A binder for this site on peptide deformylase from Chloroflexus aurantiacus had to meet a chemically mixed surface, where acidic and basic side chains lay among aromatic rings, aliphatic patches and exposed backbone. Covering the nonpolar parts risked stranding the polar groups beside them. All structures and outcomes described here came from a prediction model, and none was measured in a laboratory.

Target sequence: MAIRRILRIDDAEDRKILKMQCRPVKLPDRNLKQLVADMFETMRAAHGVGLAAPQIGIPIQLCIIEIPAEYEERADGSVVEVAPAEPYVLINPRIVKMSGEEVMRDEGCLSLPGWYGMVPRQTWVTVEFQDLNGKHHRLRRAGDLLGWAIQHEVDHLNGILFTERIRDLSTLRDITKERDAQPVDQAP

Starting binder sequence: RKELKRVLRIFFRLKRRAEKEGMNYEEAEKLFLAEMGKMPEDEREFFEFYVIQYLNKLNRKEERRKKR

Computed backbone of the complex, before any changes:
Amino acid sequence: MAIRRILRIDDAEDRKILKMQCRPVKLPDRNLKQLVADMFETMRAAHGVGLAAPQIGIPIQLCIIEIPAEYEERADGSVVEVAPAEPYVLINPRIVKMSGEEVMRDEGCLSLPGWYGMVPRQTWVTVEFQDLNGKHHRLRRAGDLLGWAIQHEVDHLNGILFTERIRDLSTLRDITKERDAQPVDQAP
Amino acid sequence: RKELKRVLRIFFRLKRRAEKEGMNYEEAEKLFLAEMGKMPEDEREFFEFYVIQYLNKLNRKEERRKKR
């Protein structure tokens, strides 16, 4: 497995690739398993929830999502895992139904590290996709983090960046500068 | 991972405080970002993830109340 470079929204050459309409994946494809493994390693090292293949310079209809493990705090202050991480590989995904109801989500992207903004998203979606073996799947009424991640990642496959969906641009902010503006060690 | 459990203990401590004090989105964000600024860099990225997920839950609750 290898870490891949994550393309940047604010780099002109990277943006050209990030804005492409991704091409469908033809299955079976024996190089795809290694690519998916690299994508998971890359996403995990960057502490992401999702990664689309164009974000590593490969404009194909492939994305991954990993819903993180769930943790609970015990009465004694200890922290325990109560649900495992849930990985998803979505090949040739297509959103086929939406809730019709929107919620504002404070979203970030690995292609614009440290920046967050408020994005309207459907409260749930139904997505059809293929797995690595070419088998077809349907996730019905995927909501919460999974539903938001699907919408975010499918946008990448259509060349749509989260910053393009922000209605109130004043919500787009660099939280690393907010951290650095704290009076701990930041003196110009 | 040991770093994850340490980060999560800090996160849950602050989450309890935010809930006990009835903090809104801006108040909670300020609290969590201040703590994040004190962390070693490798812990900040883990912490940032959990902070953002919690803030999104708060925002959803506030939006639901406004729709009454």

The 68-residue minibinder used helix 1 to cover a stretch of target strand, while helices 2 and 3 reached neighboring strands and loops. Each mutant was built on, and compared with, the current lead, initially the starting design.

The first mutant, E45G, removed a helix 3 glutamate that packed and hydrogen-bonded against the target's His47. It was favored by the calculation and became the current lead. Gly45 only grazed His47, but the binder's Arg60 gained a salt bridge to the target's Asp144, and its Arg44 no longer lay near the like-charged target Arg179. Removing the side chain may have let the helix settle differently.

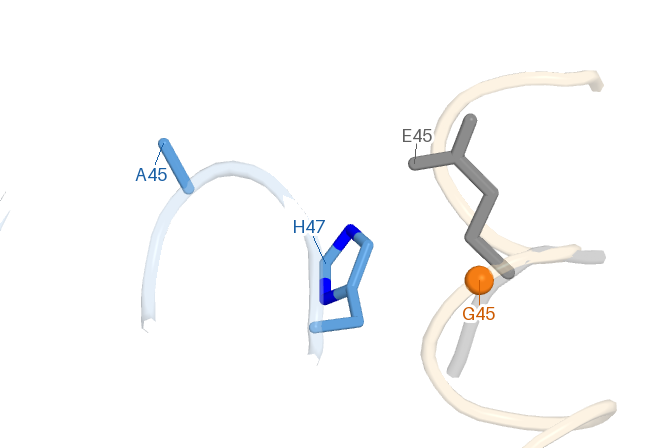
E45G near the target's Ala45 and His47, with the old side chain gray, the new one orange and target residues blue. The close-ups each come from a single predicted structure, whose polar contacts are dashed; the discussion ignores those that don't recur across predictions.

M36N+G45A+R60E replaced binder residues that, respectively, packed against the target's Ile175, grazed His47 and paired with Asp144. Computed binding went down. Asn36 held no steady contact, Ala45 touched His47, and Glu60 lay against the target's Trp148 and near Asp144. Repulsion between the carboxylates was plausible, though not separable from the other changes.

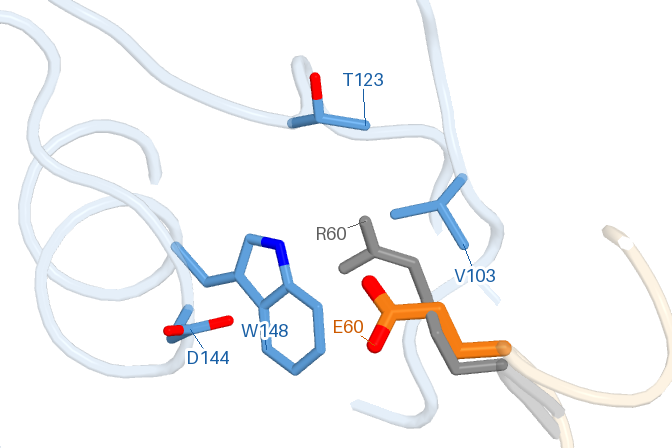
R60E with the target's Val103, Asp144 and Trp148.

In L4Q+F12S+R60Y, the outgoing leucine had touched the target's Tyr71, the phenylalanine had covered Tyr71, Glu72, Glu73 and Val79, and the arginine had paired with Asp144. Predicted affinity fell. Gln4 scarcely reached Tyr71 and Ser12 kept only Glu73. Lost nonpolar cover may have outweighed Tyr60's new packing against the target's Val103 and Trp148.

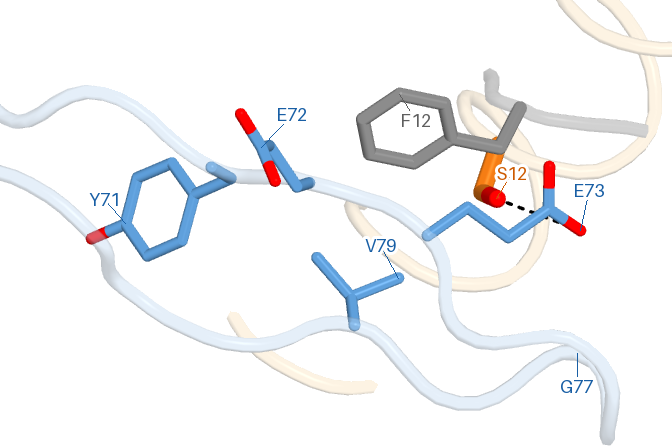
F12S with the target's Tyr71, Glu72, Glu73 and Val79.

F49L+N56S altered helix 3, where Phe49 rested on the target's Val49 and Pro68, and Asn56 packed against its Arg105 and Asp106, hydrogen-bonding to the latter's backbone. The pair was predicted to destabilize the complex greatly. The binder shifted, Leu49 moved onto the target's His47, and Ser56 made only glancing contacts. Both smaller side chains probably fell short of their former partners.

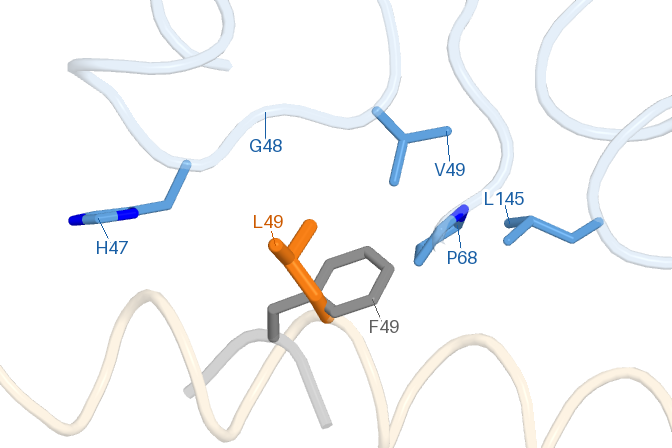
F49L with the target's His47, Val49 and Pro68.

Y25T+G45M+N56D changed the binder's Tyr25, hydrogen-bonded to the target's Asp106 and Arg173, along with Gly45 beside His47 and Asn56 on the Asp106 backbone. The calculation strongly disfavored it. No reliable binding arrangement emerged, so contacts could not explain the result, although aspartate lacks asparagine's hydrogen-bond donor and would bring charge toward an acidic residue.

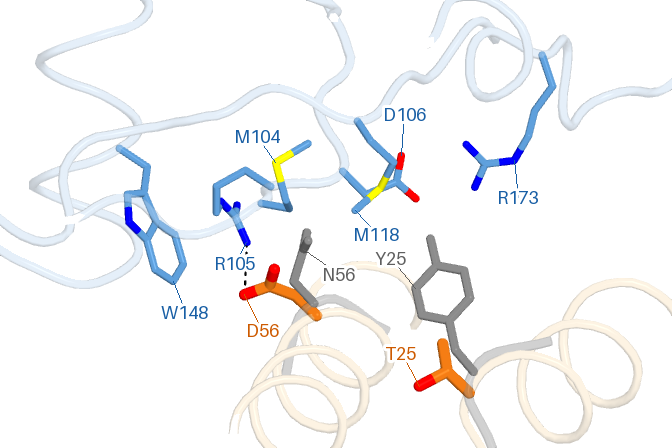
N56D and Y25T with the target's Arg105, Asp106 and Arg173.

E29L removed a helix 2 carboxylate that formed a salt bridge with the target's Arg173 while lying close to its acidic Asp106. Computed binding dropped. Leu29 hardly touched Arg173, and the binder's Met36 left the target's Ile175. In this background, those losses apparently outweighed any relief of repulsion.

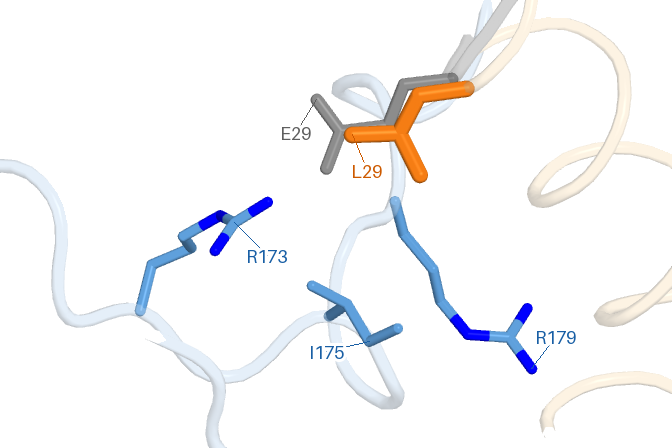
E29L with the target's Arg173 and Ile175.

R9G+F46I replaced an arginine that brushed the target's Gly77 and Val79 and a phenylalanine that leaned on its His47. Predicted affinity was essentially unchanged, and the current lead stayed. Gly9 still skimmed Val79 and Ile46 packed against His47, suggesting that neither original side chain was essential.

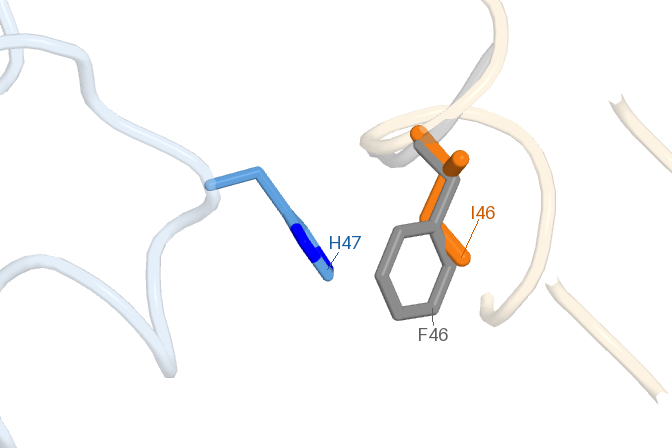
F46I with the target's His47.

Y50F deleted the hydroxyl from a helix 3 tyrosine in faint contact with the target's Ala69 and Tyr71. The calculation was indifferent, and the edit was not retained. Phe50 packed against Tyr71 while the binder's Leu4 lost that contact, perhaps an even exchange.

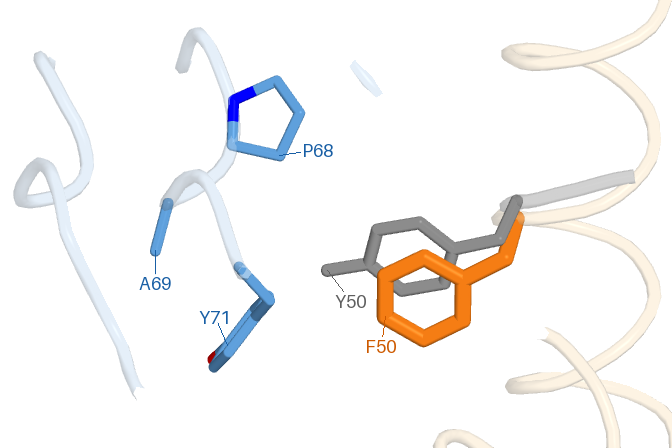
Y50F with the target's Pro68, Ala69 and Tyr71.

I52M+Q53L changed adjacent helix 3 residues that lay against the target's Tyr116 and Leu145, respectively. This mutant was predicted to stabilize the complex and became the current lead. Met52 kept Tyr116 and also reached the target's Asp106 and Ile175, Leu53 met Leu145, and the binder's Phe49 extended onto the target's His47 and Gly48. A longer, flexible side chain and a better nonpolar match for Leu145 could both have helped.

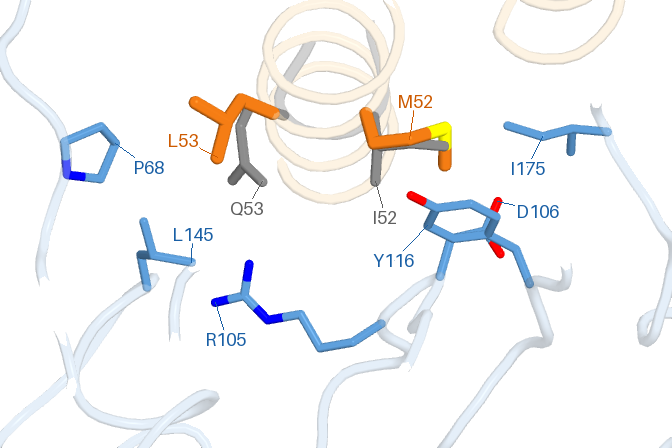
I52M and Q53L with the target's Asp106, Tyr116, Leu145 and Ile175.

F12D put a carboxylate in place of the helix 1 ring covering the target's Tyr71, Glu72, Glu73 and Val79. Predicted affinity fell sharply. Asp12 retained only Glu73, a like charge, and the binder's Tyr50 lost its packing against Tyr71. As serine had hinted, this patch seemed to need a large nonpolar group, and aspartate probably added repulsion.

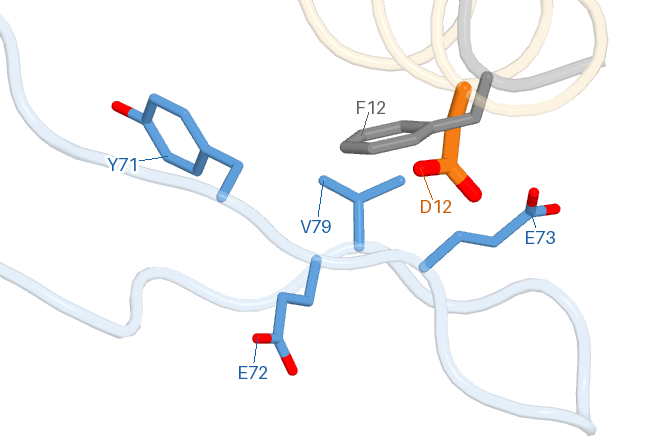
F12D with the target's Tyr71, Glu72, Glu73 and Val79.

R9F+N56H+E63I replaced the binder's Arg9, which grazed the target's Val79, and its Asn56 and Glu63, hydrogen-bonded to the target backbone at Asp106 and Met104, respectively. Computed binding went down steeply. Phe9 found no stable partner, while His56 and Ile63 packed against the target's Arg105 and Val103 without those hydrogen bonds. Leaving the backbone unpartnered was a likely cost, and every mutant that replaced Asn56 fared much worse, though always with other edits present.

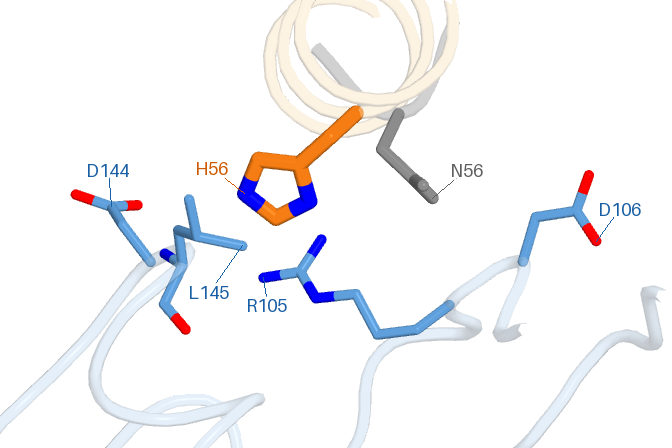
N56H with the target's Arg105 and Asp106.

Y25F+L33I+R60L changed a tyrosine that hydrogen-bonded to the target's Asp106 and touched Met118, a leucine on Ile175, and an arginine by then only brushing Arg105 and Asp144. Predicted affinity held level, so the edits were not kept. Phe25 preserved the packing, Ile33 added the target's Glu178 and Arg179, and Leu60 made little contact. The binder's Met36 and Met52 lost some packing, so gains and losses may have canceled.

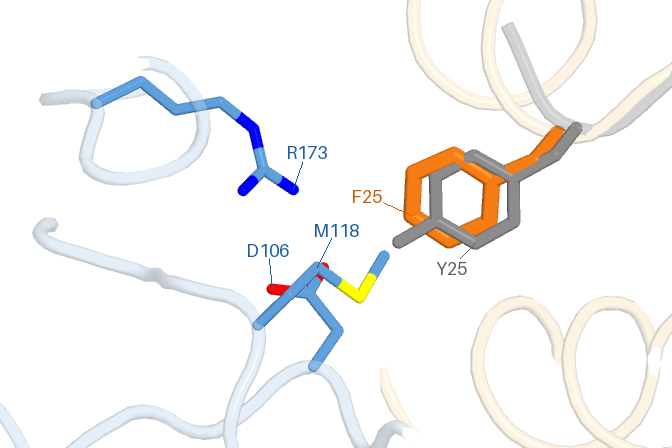
Y25F with the target's Asp106 and Met118.

R9K+E29L combined an edit at the arginine skimming the target's Val79 with renewed removal of the salt bridge to its Arg173. Computed binding hardly moved, leaving the current lead in place. Lys9 and Leu29 made only faint contacts, and Met36 again left the target's Ile175. The contacts did not explain the difference from E29L alone, but the bridge's value seemed to depend on context.

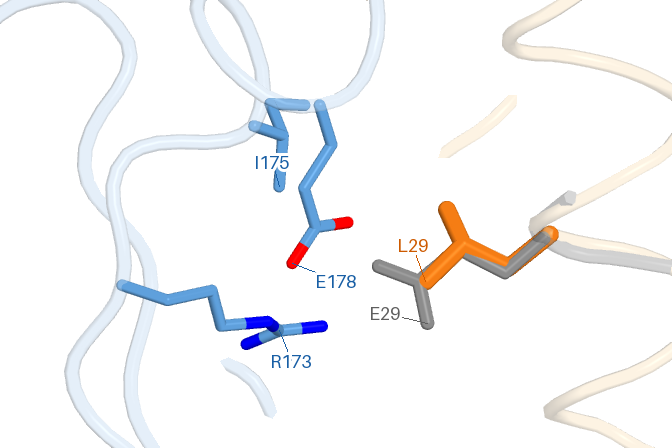
E29L with the target's Arg173, Ile175 and Glu178.

F46G+R60L+E63Q replaced the phenylalanine on the target's His47, the arginine loosely near Arg105 and Asp144, and the glutamate bonded to the Met104 backbone. Predicted affinity rose, and all three edits entered the current lead. Gly46 nearly lost His47, Leu60 packed against the target's Val103, and Gln63 touched Val103 while keeping the backbone hydrogen bond. A neutral amide may have made that bond at a lower cost of shedding water, but no edit could be credited individually.

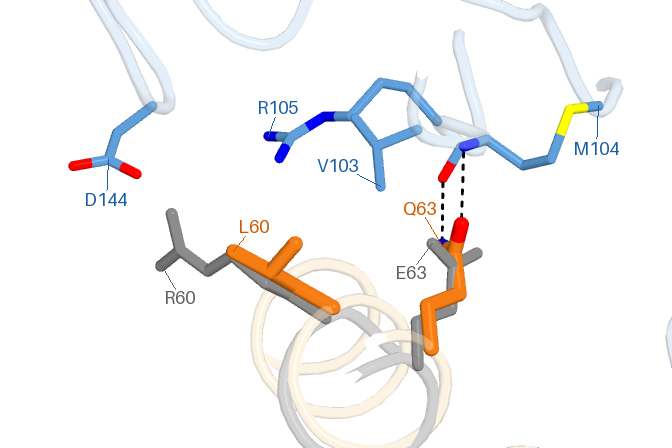
E63Q and R60L with the target's Val103, Met104 and Arg105.

Y25F+N59L removed binder groups hydrogen-bonded to the target's Asp106 and Met104 backbone, respectively. The calculation showed no clear preference, and the mutant was set aside. Phe25 packed against the target's Asp106 and Met118, and Leu59 against its Arg105 and Met118, possibly offsetting the lost bonds.

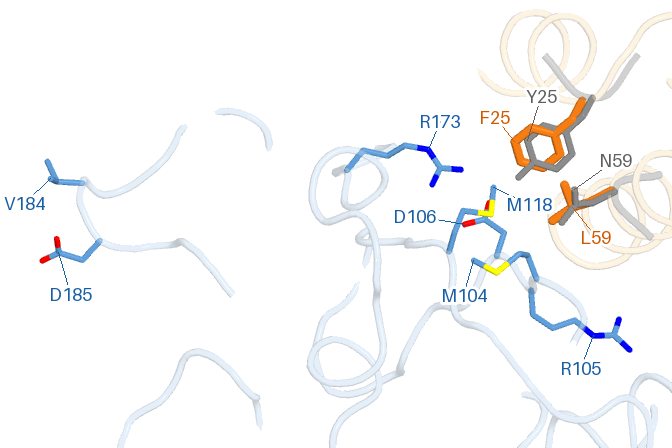
Y25F and N59L with the target's Met104, Arg105, Asp106 and Met118.

L8F+E26R+E48Y changed a leucine on the target's Tyr71 and Val79, a glutamate without a steady partner, and a glutamate that hydrogen-bonded to Tyr116 and packed against it and Ile175. This mutant was disfavored by the calculation. Phe8 and Tyr48 preserved the packing, but the hydrogen bond disappeared and Arg26 approached the target's positively charged Arg173. Either change could have been responsible.

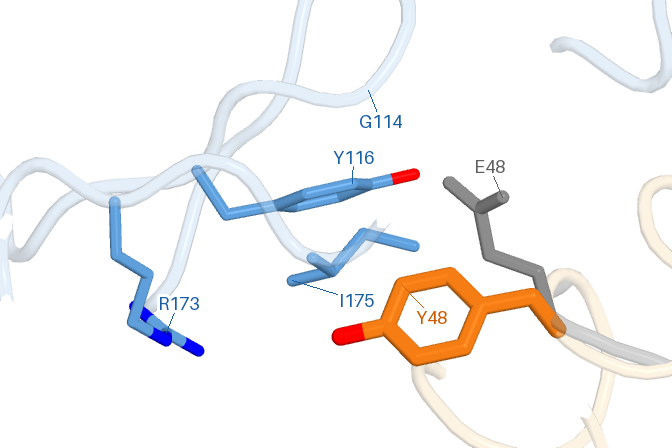
E48Y with the target's Tyr116 and Ile175.

The best design overall carried E45G+F46G+I52M+Q53L+R60L+E63Q. Its predicted binding was far stronger than the starting design's, and its interface was modeled with confidence.

Final binder sequence: RKELKRVLRIFFRLKRRAEKEGMNYEEAEKLFLAEMGKMPEDERGGFEFYVMLYLNKLNLKEQRRKKR

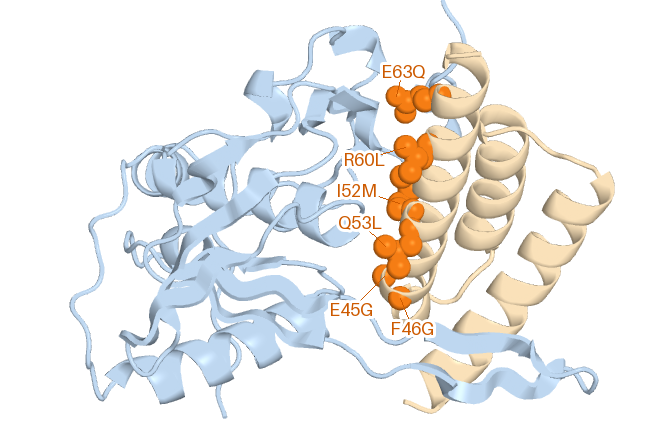
The final complex, with the target pale blue, the binder pale orange and side chains that differ from the start as orange spheres.

The predictions favored a binder with a large nonpolar ring at position 12 over the target's Tyr71 and Val79 and, less certainly, another at 49 over its Val49 and Pro68. Along helix 3 they favored methionine at 52 against the target's Tyr116, leucines at 53 and 60 against Leu145 and Val103, and amides at 56 and 63 bonded to the backbone of Asp106 and Met104, although these preferences came from combined edits. Glycine was preferred to glutamate at binder position 45, and glutamates at 29 and 48 seemed worth retaining for the target's Arg173 and Tyr116. The hydrogen bonds from binder positions 25 and 59 appeared replaceable by packing. The changes to avoid, as computed, were shrinking the two rings, replacing Asn56, and introducing like charges beside the target's Glu73, Asp144 or Arg173.